Student: Which surface does this 88-residue minibinder cover on large ribosomal subunit protein uL23, from the Parcubacteria group?

The target is: MSHFLIKHPLISEKSTLLSSLGKYVFIVDGRATAPEIKKAMKKLYEVDVVNVNLITVKSKKRRLGRTLGKKPGYKKAILTLKEGQKLDVLPHT

The starting binder is: SLIEELYELAKEYARELEEEFKDIKPGIRVEFPLIIVKTKKGRRIYVNFVVSYIEGGEEREEYFLEALSASKEAMRELLEEIKERLRQ

Predicted structure:
């Protein structure tokens, strides 16, 4: 079953550094709010999120397109989990 | 191990999806990170399929995430759900 609010974990140099500090980065829907993300993470992964920091990322307009086709905006959610909870991501390699 | 088995199964399914839909979903790519969650209740493993393709000249991404421990049966059911979605 797909859930549009929590899309996927973000794997980057910065997100890897944050995971060593107990912080986890997810790509979430552009309209997501912190309370919704906390509820969704509990439902999806059975983890308790104690803090959410949201960073809005604006979609770029396609340079030469005449069609309506902008990719919807999204947010980066930096999550802090309750003490004793960890989340590891294994990329598809 | 179970993680290795699930990873190999997810890889097989991703390739199956890419091959089956290559003609109707141009440029299809399927990523499948595994997410391992550790809590006081134990360890749970999830699979997150991220499907991207070109539709109408635009790049599209679809996300399939199950809020359950991965098993071979659950992954097969997820594969069929993805196929149903992509046929629409």
């Amino acid at each position: 079953m797909s859930h549009f609010l929590i899309k996927h974990p973000l794997i980057s140099e910065k997100s890897t550094l944050l995971s060593s500090l107990g912080k986890y980065v997810f790509i979430v829907d552009g309209r997501a709010t912190a309370p919704e993300i906390k509820k969704a993470m509990k439902k999806l992964y059975e983890v308790d999120v104690v803090n959410v920091n949201l960073i809005t990322v604006k979609s770029k307009k396609r340079r030469l397109g005449r069609t309506l086709g902008k990719k919807p905006g999204y947010k980066k959610a930096i999550l802090t989990l309750k003490e004793g909870q960890k989340l590891d991501v294994l990329p598809h390699t | 191990s179970l993680i290795e088995e699930l990873y190999e199964l997810a890889k097989e399914y991703a390739r199956e999806l890419e091959e089956e839909f290559k003609d109707i979903k141009p440029g299809i790519r399927v990523e499948f990170p595994l997410i391992i969650v550790k809590t006081k209740k134990g360890r749970r493993i999830y699979v997150n399929f991220v499907v991207s393709y070109i539709e109408g000249g635009e790049e599209r991404e679809e996300y399939f995430l199950e809020a359950l421990s991965a098993s071979k049966e659950a992954m097969r059911e997820l594969l069929e759900e993805i196929k149903e979605r992509l046929r629409q």

Tutor: The binder's first strand pairs with the target's backbone at K86, D88 and L90, and its sheet covers target K7, H8, P9, L44 and Y45. All structures and binding effects here are computed, not measured. Each step is compared with the reference, the best design so far.

Student: How would you describe the impact of Y7S, A67V and R85F on binding?

Tutor: Negative, the predictions say. Serine loses Y7's light contact with target P91, H92 and T93, position 67 stays off the target, and F85 only grazes target S2. No single substitution can be blamed, and the start remains the reference.

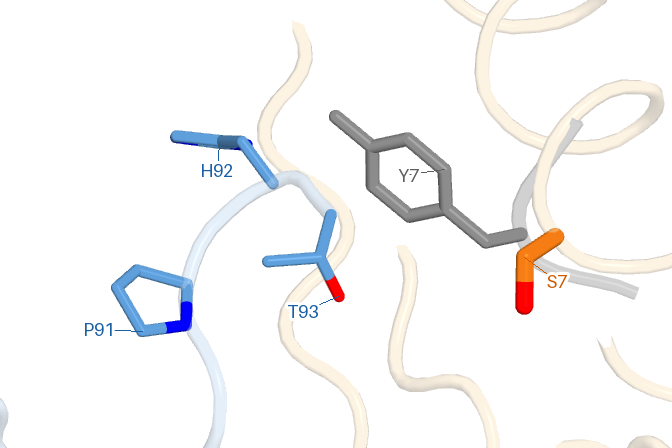
Y7S beside target P91, H92 and T93, with the old side chain gray, the new one orange and target residues blue. These views use one predicted model apiece and draw its polar contacts as dashes; a bond that most other predictions lack is treated as absent in the text.

Student: Is the variant with E31L, I54L and Y63M worse at binding than the reference?

Tutor: No, it is predicted to be better, and becomes the reference. L31 makes no lasting contact, L54 brushes target R62, and M63 keeps the tyrosine's contact with target K7 but loses H8. These contacts don't readily explain the gain.

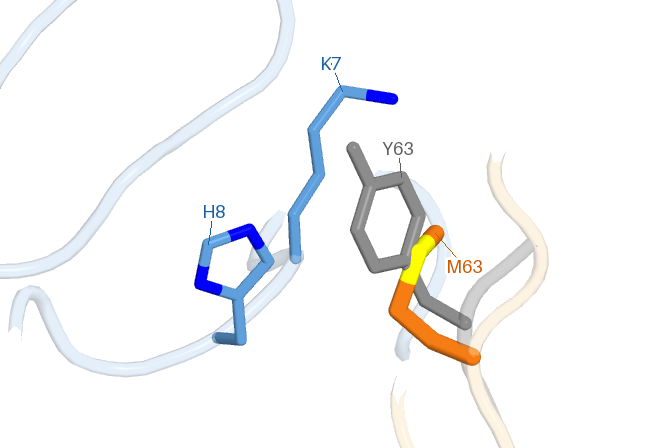
Y63M with target K7 and H8.

Student: Does L54K push affinity up or down?

Tutor: Down, as modelled, so L54 stays. Lysine loses the faint contact with target R62. A positive side chain may be less welcome than leucine near an arginine.

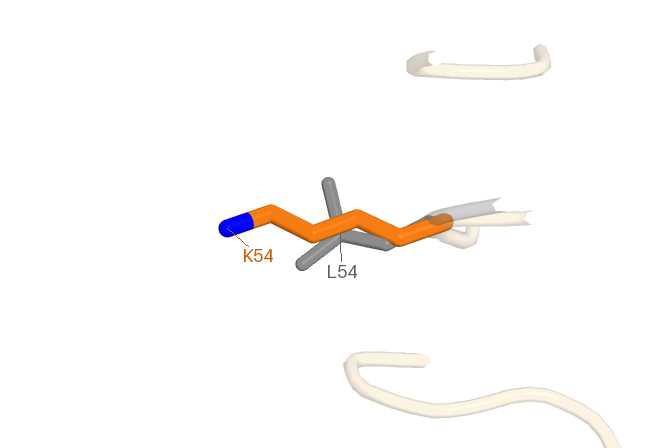
L54K, with the old binder laid onto the new pose and no target residue close enough to draw.

Student: What is the net effect of Y7E, T39I and N48Y?

Tutor: A large predicted loss in binding. In the reference, Y7 rests on target L90 and P91, T39 on Q85, and N48 hydrogen-bonds to the target's K7 backbone. The variant cannot be placed reliably, so its contacts are unknown. Charge at 7 or bulk at 48 might be responsible.

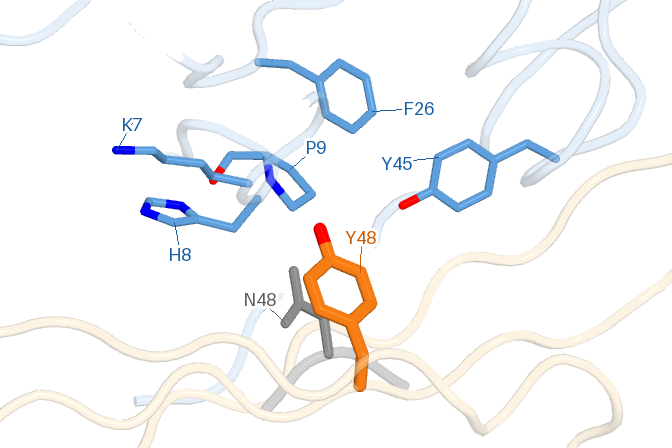
N48Y among target K7, H8, P9, F26 and Y45.

Student: How does F32V affect binding?

Tutor: Negatively, by prediction. This first-strand position trades a glancing contact with target L90 for one with H92. Such light contacts explain little, though the ring may help support the binder's own fold.

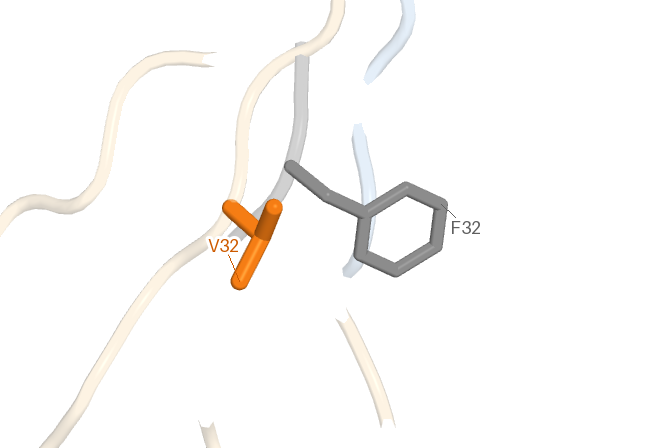
F32V, with no target residue close enough to draw.

Student: Is the P33A variant worse than the reference?

Tutor: No, its computed binding is better, and it is carried forward. P33 sits against target P9 and I11, whereas alanine lightly meets P9 and V89 through P91. Binder F32 gains backbone hydrogen bonding with target H92, and binder Y7 bonds to the T93 backbone. Proline restricts backbone shape, so removing it plausibly lets the strand pairing extend.

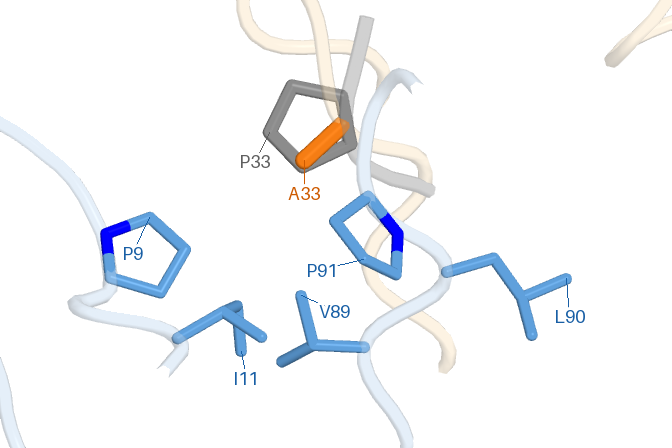
P33A with target P9, I11, V89, L90 and P91.

Student: Do L31K, K40E and L79F move affinity up or down?

Tutor: Neither direction, the modelling suggests, so the reference stands. L31 lies against target H92, while lysine only skims H92 and T93. E40 nears the like-charged target D48, and position 79 stays off the interface. Binder Y7 and K11 gain packing against H92, perhaps offsetting hydrogen bonds lost by Y7 and F32.

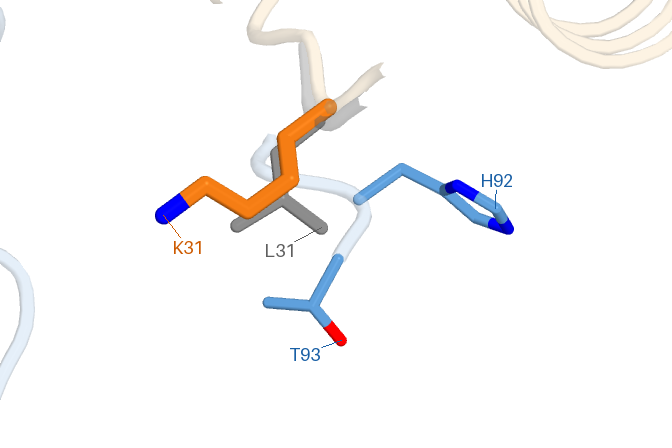
L31K beside target H92 and T93.

Student: What is the net effect of A33P, Y46F and K72E?

Tutor: A large loss in predicted binding. Proline rests on target P9 again, while binder F32 loses its hydrogen bonds to H92, and Y7 its bond to P91. F46 still meets target Y45, and position 72 touches no target residue. This fits proline disrupting the pairing, although the step doesn't isolate it.

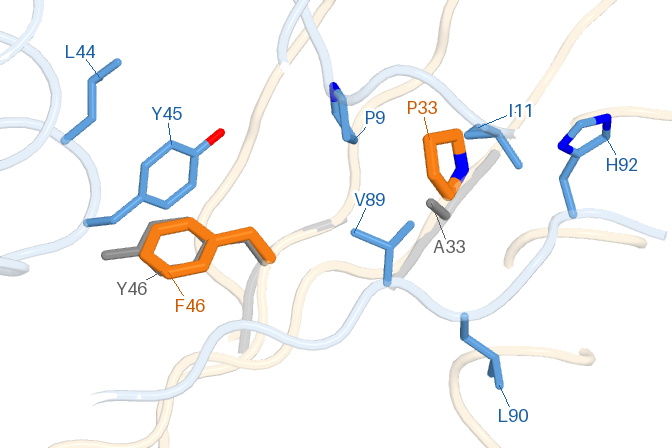
A33P and Y46F with target residues including P9, Y45, L90 and H92.

Student: How would you describe the impact of K40E alone?

Tutor: Negligible, as computed, and it isn't kept. The loop lysine has no stable target partner, and glutamate comes near target D48. Solvent may soften that repulsion.

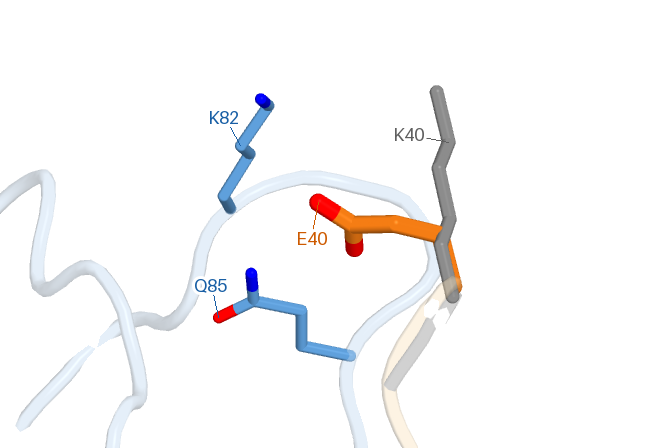
K40E near target K82 and Q85.

Student: Does the variant with S52T and M63Y bind worse?

Tutor: No, it is expected to bind better, and is the new reference. The restored tyrosine covers target K7 and H8, where methionine reaches only K7. Binder N48 also settles against H8, and Y46 bonds to the target's Y45 backbone. Position 52 makes no steady contact, but threonine generally suits strands, so either substitution could contribute.

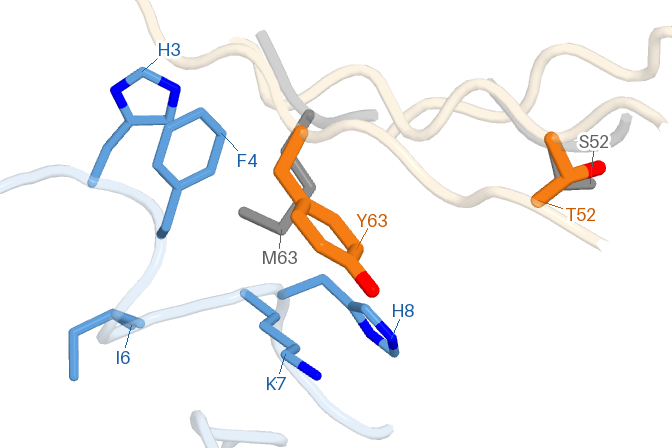
M63Y and S52T with target H3, F4, I6, K7 and H8.

Student: Which way do I36N and V50S push affinity?

Tutor: Down, in the predictions. Position 36 keeps its backbone bond to target D88, but its packing shifts from L90 to D88. Serine barely reaches target H8, which valine covers. Losing nonpolar contact probably outweighs the contacts gained by binder I35 and N48.

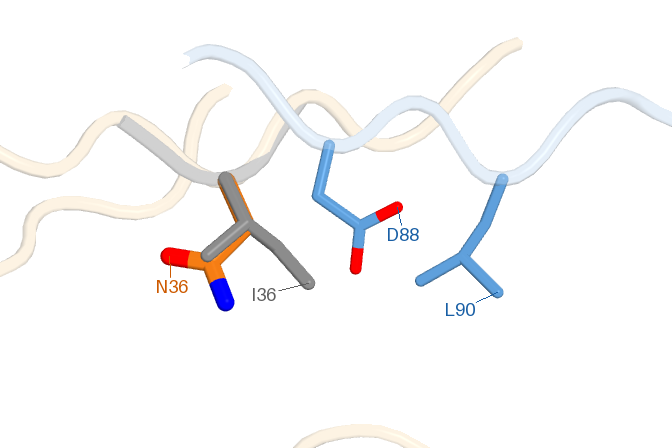
I36N with target D88 and L90.

Student: What is the net result of L31P and Y46F?

Tutor: No net effect is predicted, so neither is adopted. Proline meets target H92 more loosely than leucine. Phenylalanine lacks the hydroxyl for bonding to the target's Y45 backbone, but nestles against L44 and Y45. Binder Y7 and F32 lose some hydrogen bonding while Y7, K11 and I36 gain packing, which may balance out.

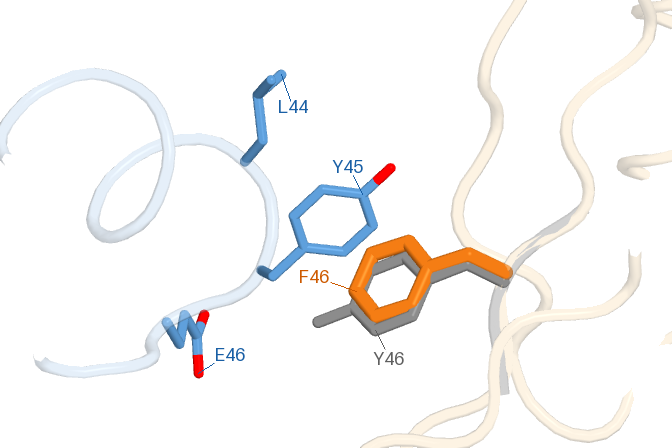
Y46F beside target L44, Y45 and E46.

Student: What impact do F32Y, L34M and Y63W have?

Tutor: A strongly negative one on modelled binding. Y32 still touches target H92 but loses F32's hydrogen bonds to it. M34 preserves leucine's contacts with target L90, and W63 leaves H8 for H3 and F4 while keeping K7. Binder Y7 and Y46 also lose hydrogen bonds. The larger rings may shift the fit, but the blame can't be divided.

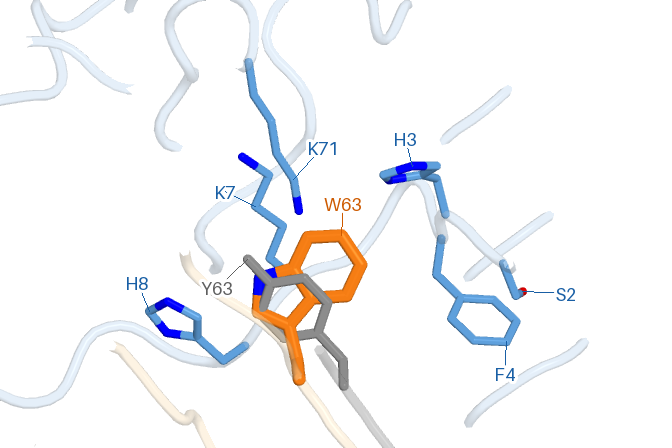
Y63W with target residues including H3, F4, K7 and H8.

Student: Is the variant with L31A, K41E and L65V worse?

Tutor: No, it is predicted to be about equivalent, and the reference holds. Position 31 moves from target H92 to T93, and 41 stays clear of the target. V65 gives up target L44, keeps Y45 and adds a backbone bond with M1. Around target H92 and T93, packing again replaces some hydrogen bonds.

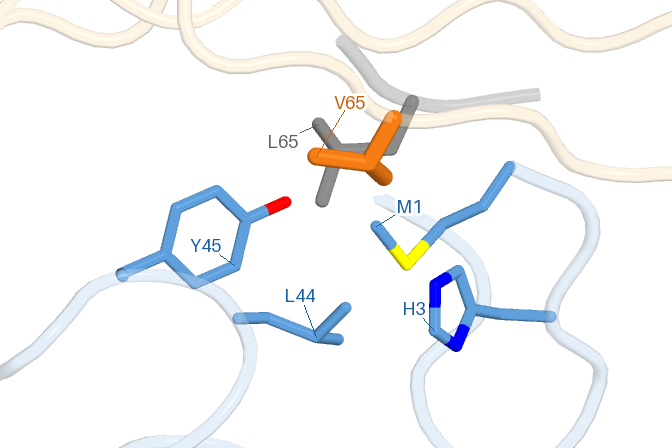
L65V with target M1, H3, L44 and Y45.

Student: Do F32Q and I35K send affinity up or down?

Tutor: Far down, by prediction, with no trustworthy bound arrangement. In the reference, F32 pairs with target H92 and I35 sits against P9 and Y45. Putting a charge into that nonpolar patch is probably costly, and losing the ring at 32 may add to it.

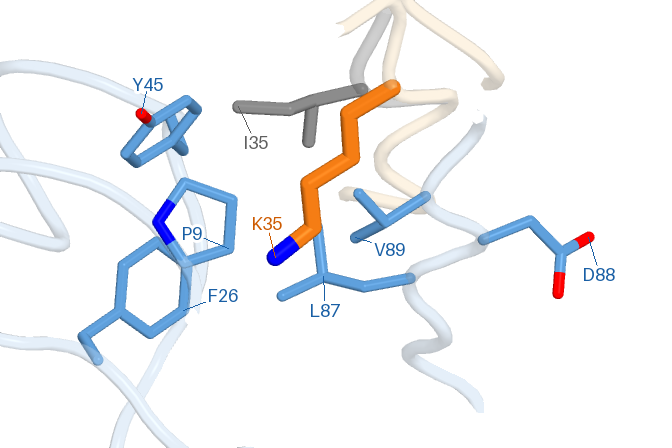
I35K, with the variant laid onto the earlier design's pose, near target P9, F26, Y45 and L87 through V89.

Student: What is the net effect of K38I?

Tutor: Essentially none on computed binding, so K38 stays. Both residues make the backbone bond with target K86, which suggests the side chain matters little. Binder I36 gains contact with D88, while Y46 loses its bond to Y45.

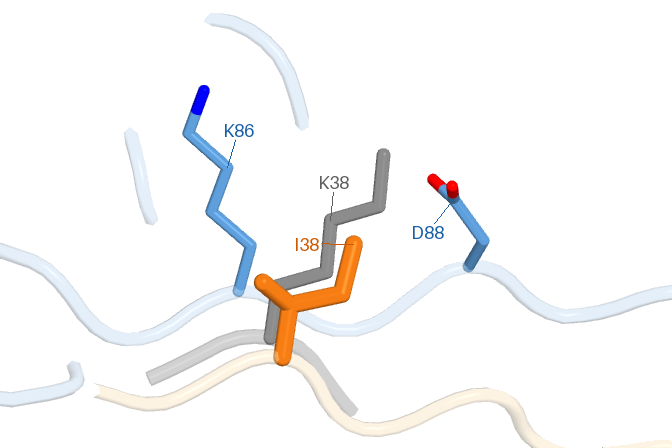
K38I with target K86 and D88.

Student: Which design is best overall?

Tutor: The one from step ten, predicted to bind far better than the start. It carries E31L, P33A, S52T and I54L, with Y63 restored.

Its sequence is: SLIEELYELAKEYARELEEEFKDIKPGIRVLFALIIVKTKKGRRIYVNFVVTYLEGGEEREEYFLEALSASKEAMRELLEEIKERLRQ

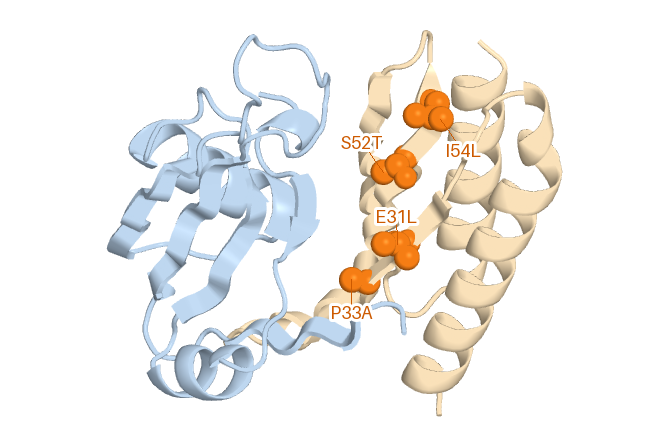
The final complex, with the target pale blue, the binder pale orange and side chains that differ from the start as orange spheres.

Student: What does this target want from a binder?

Tutor: The predictions favor a strand whose positions 32, 34, 36 and 38 pair with the backbone of target H92, L90, D88 and K86, with alanine rather than proline at 33. They favor nonpolar side chains along it: F32 against target H92, L34 and I36 against L90, I35 against P9 and Y45, and V37 against Y45 and L87.

Around that strand, the favored binder puts Y7 against target L90 and P91, an aromatic ring at 46 and an aliphatic residue at 65 against Y45, and N48, V50 and Y63 over H8. Binder R44 forms a salt bridge with target E46.

Binder positions 31, 38, 40 and 41 appear tolerant. The predictions disfavor valine at 32 and lysine at 54. Less certainly, because these substitutions come in groups, they also disfavor serine or glutamate at 7, polar or charged residues at 35, 36 and 50, and extra bulk at 32, 48 and 63.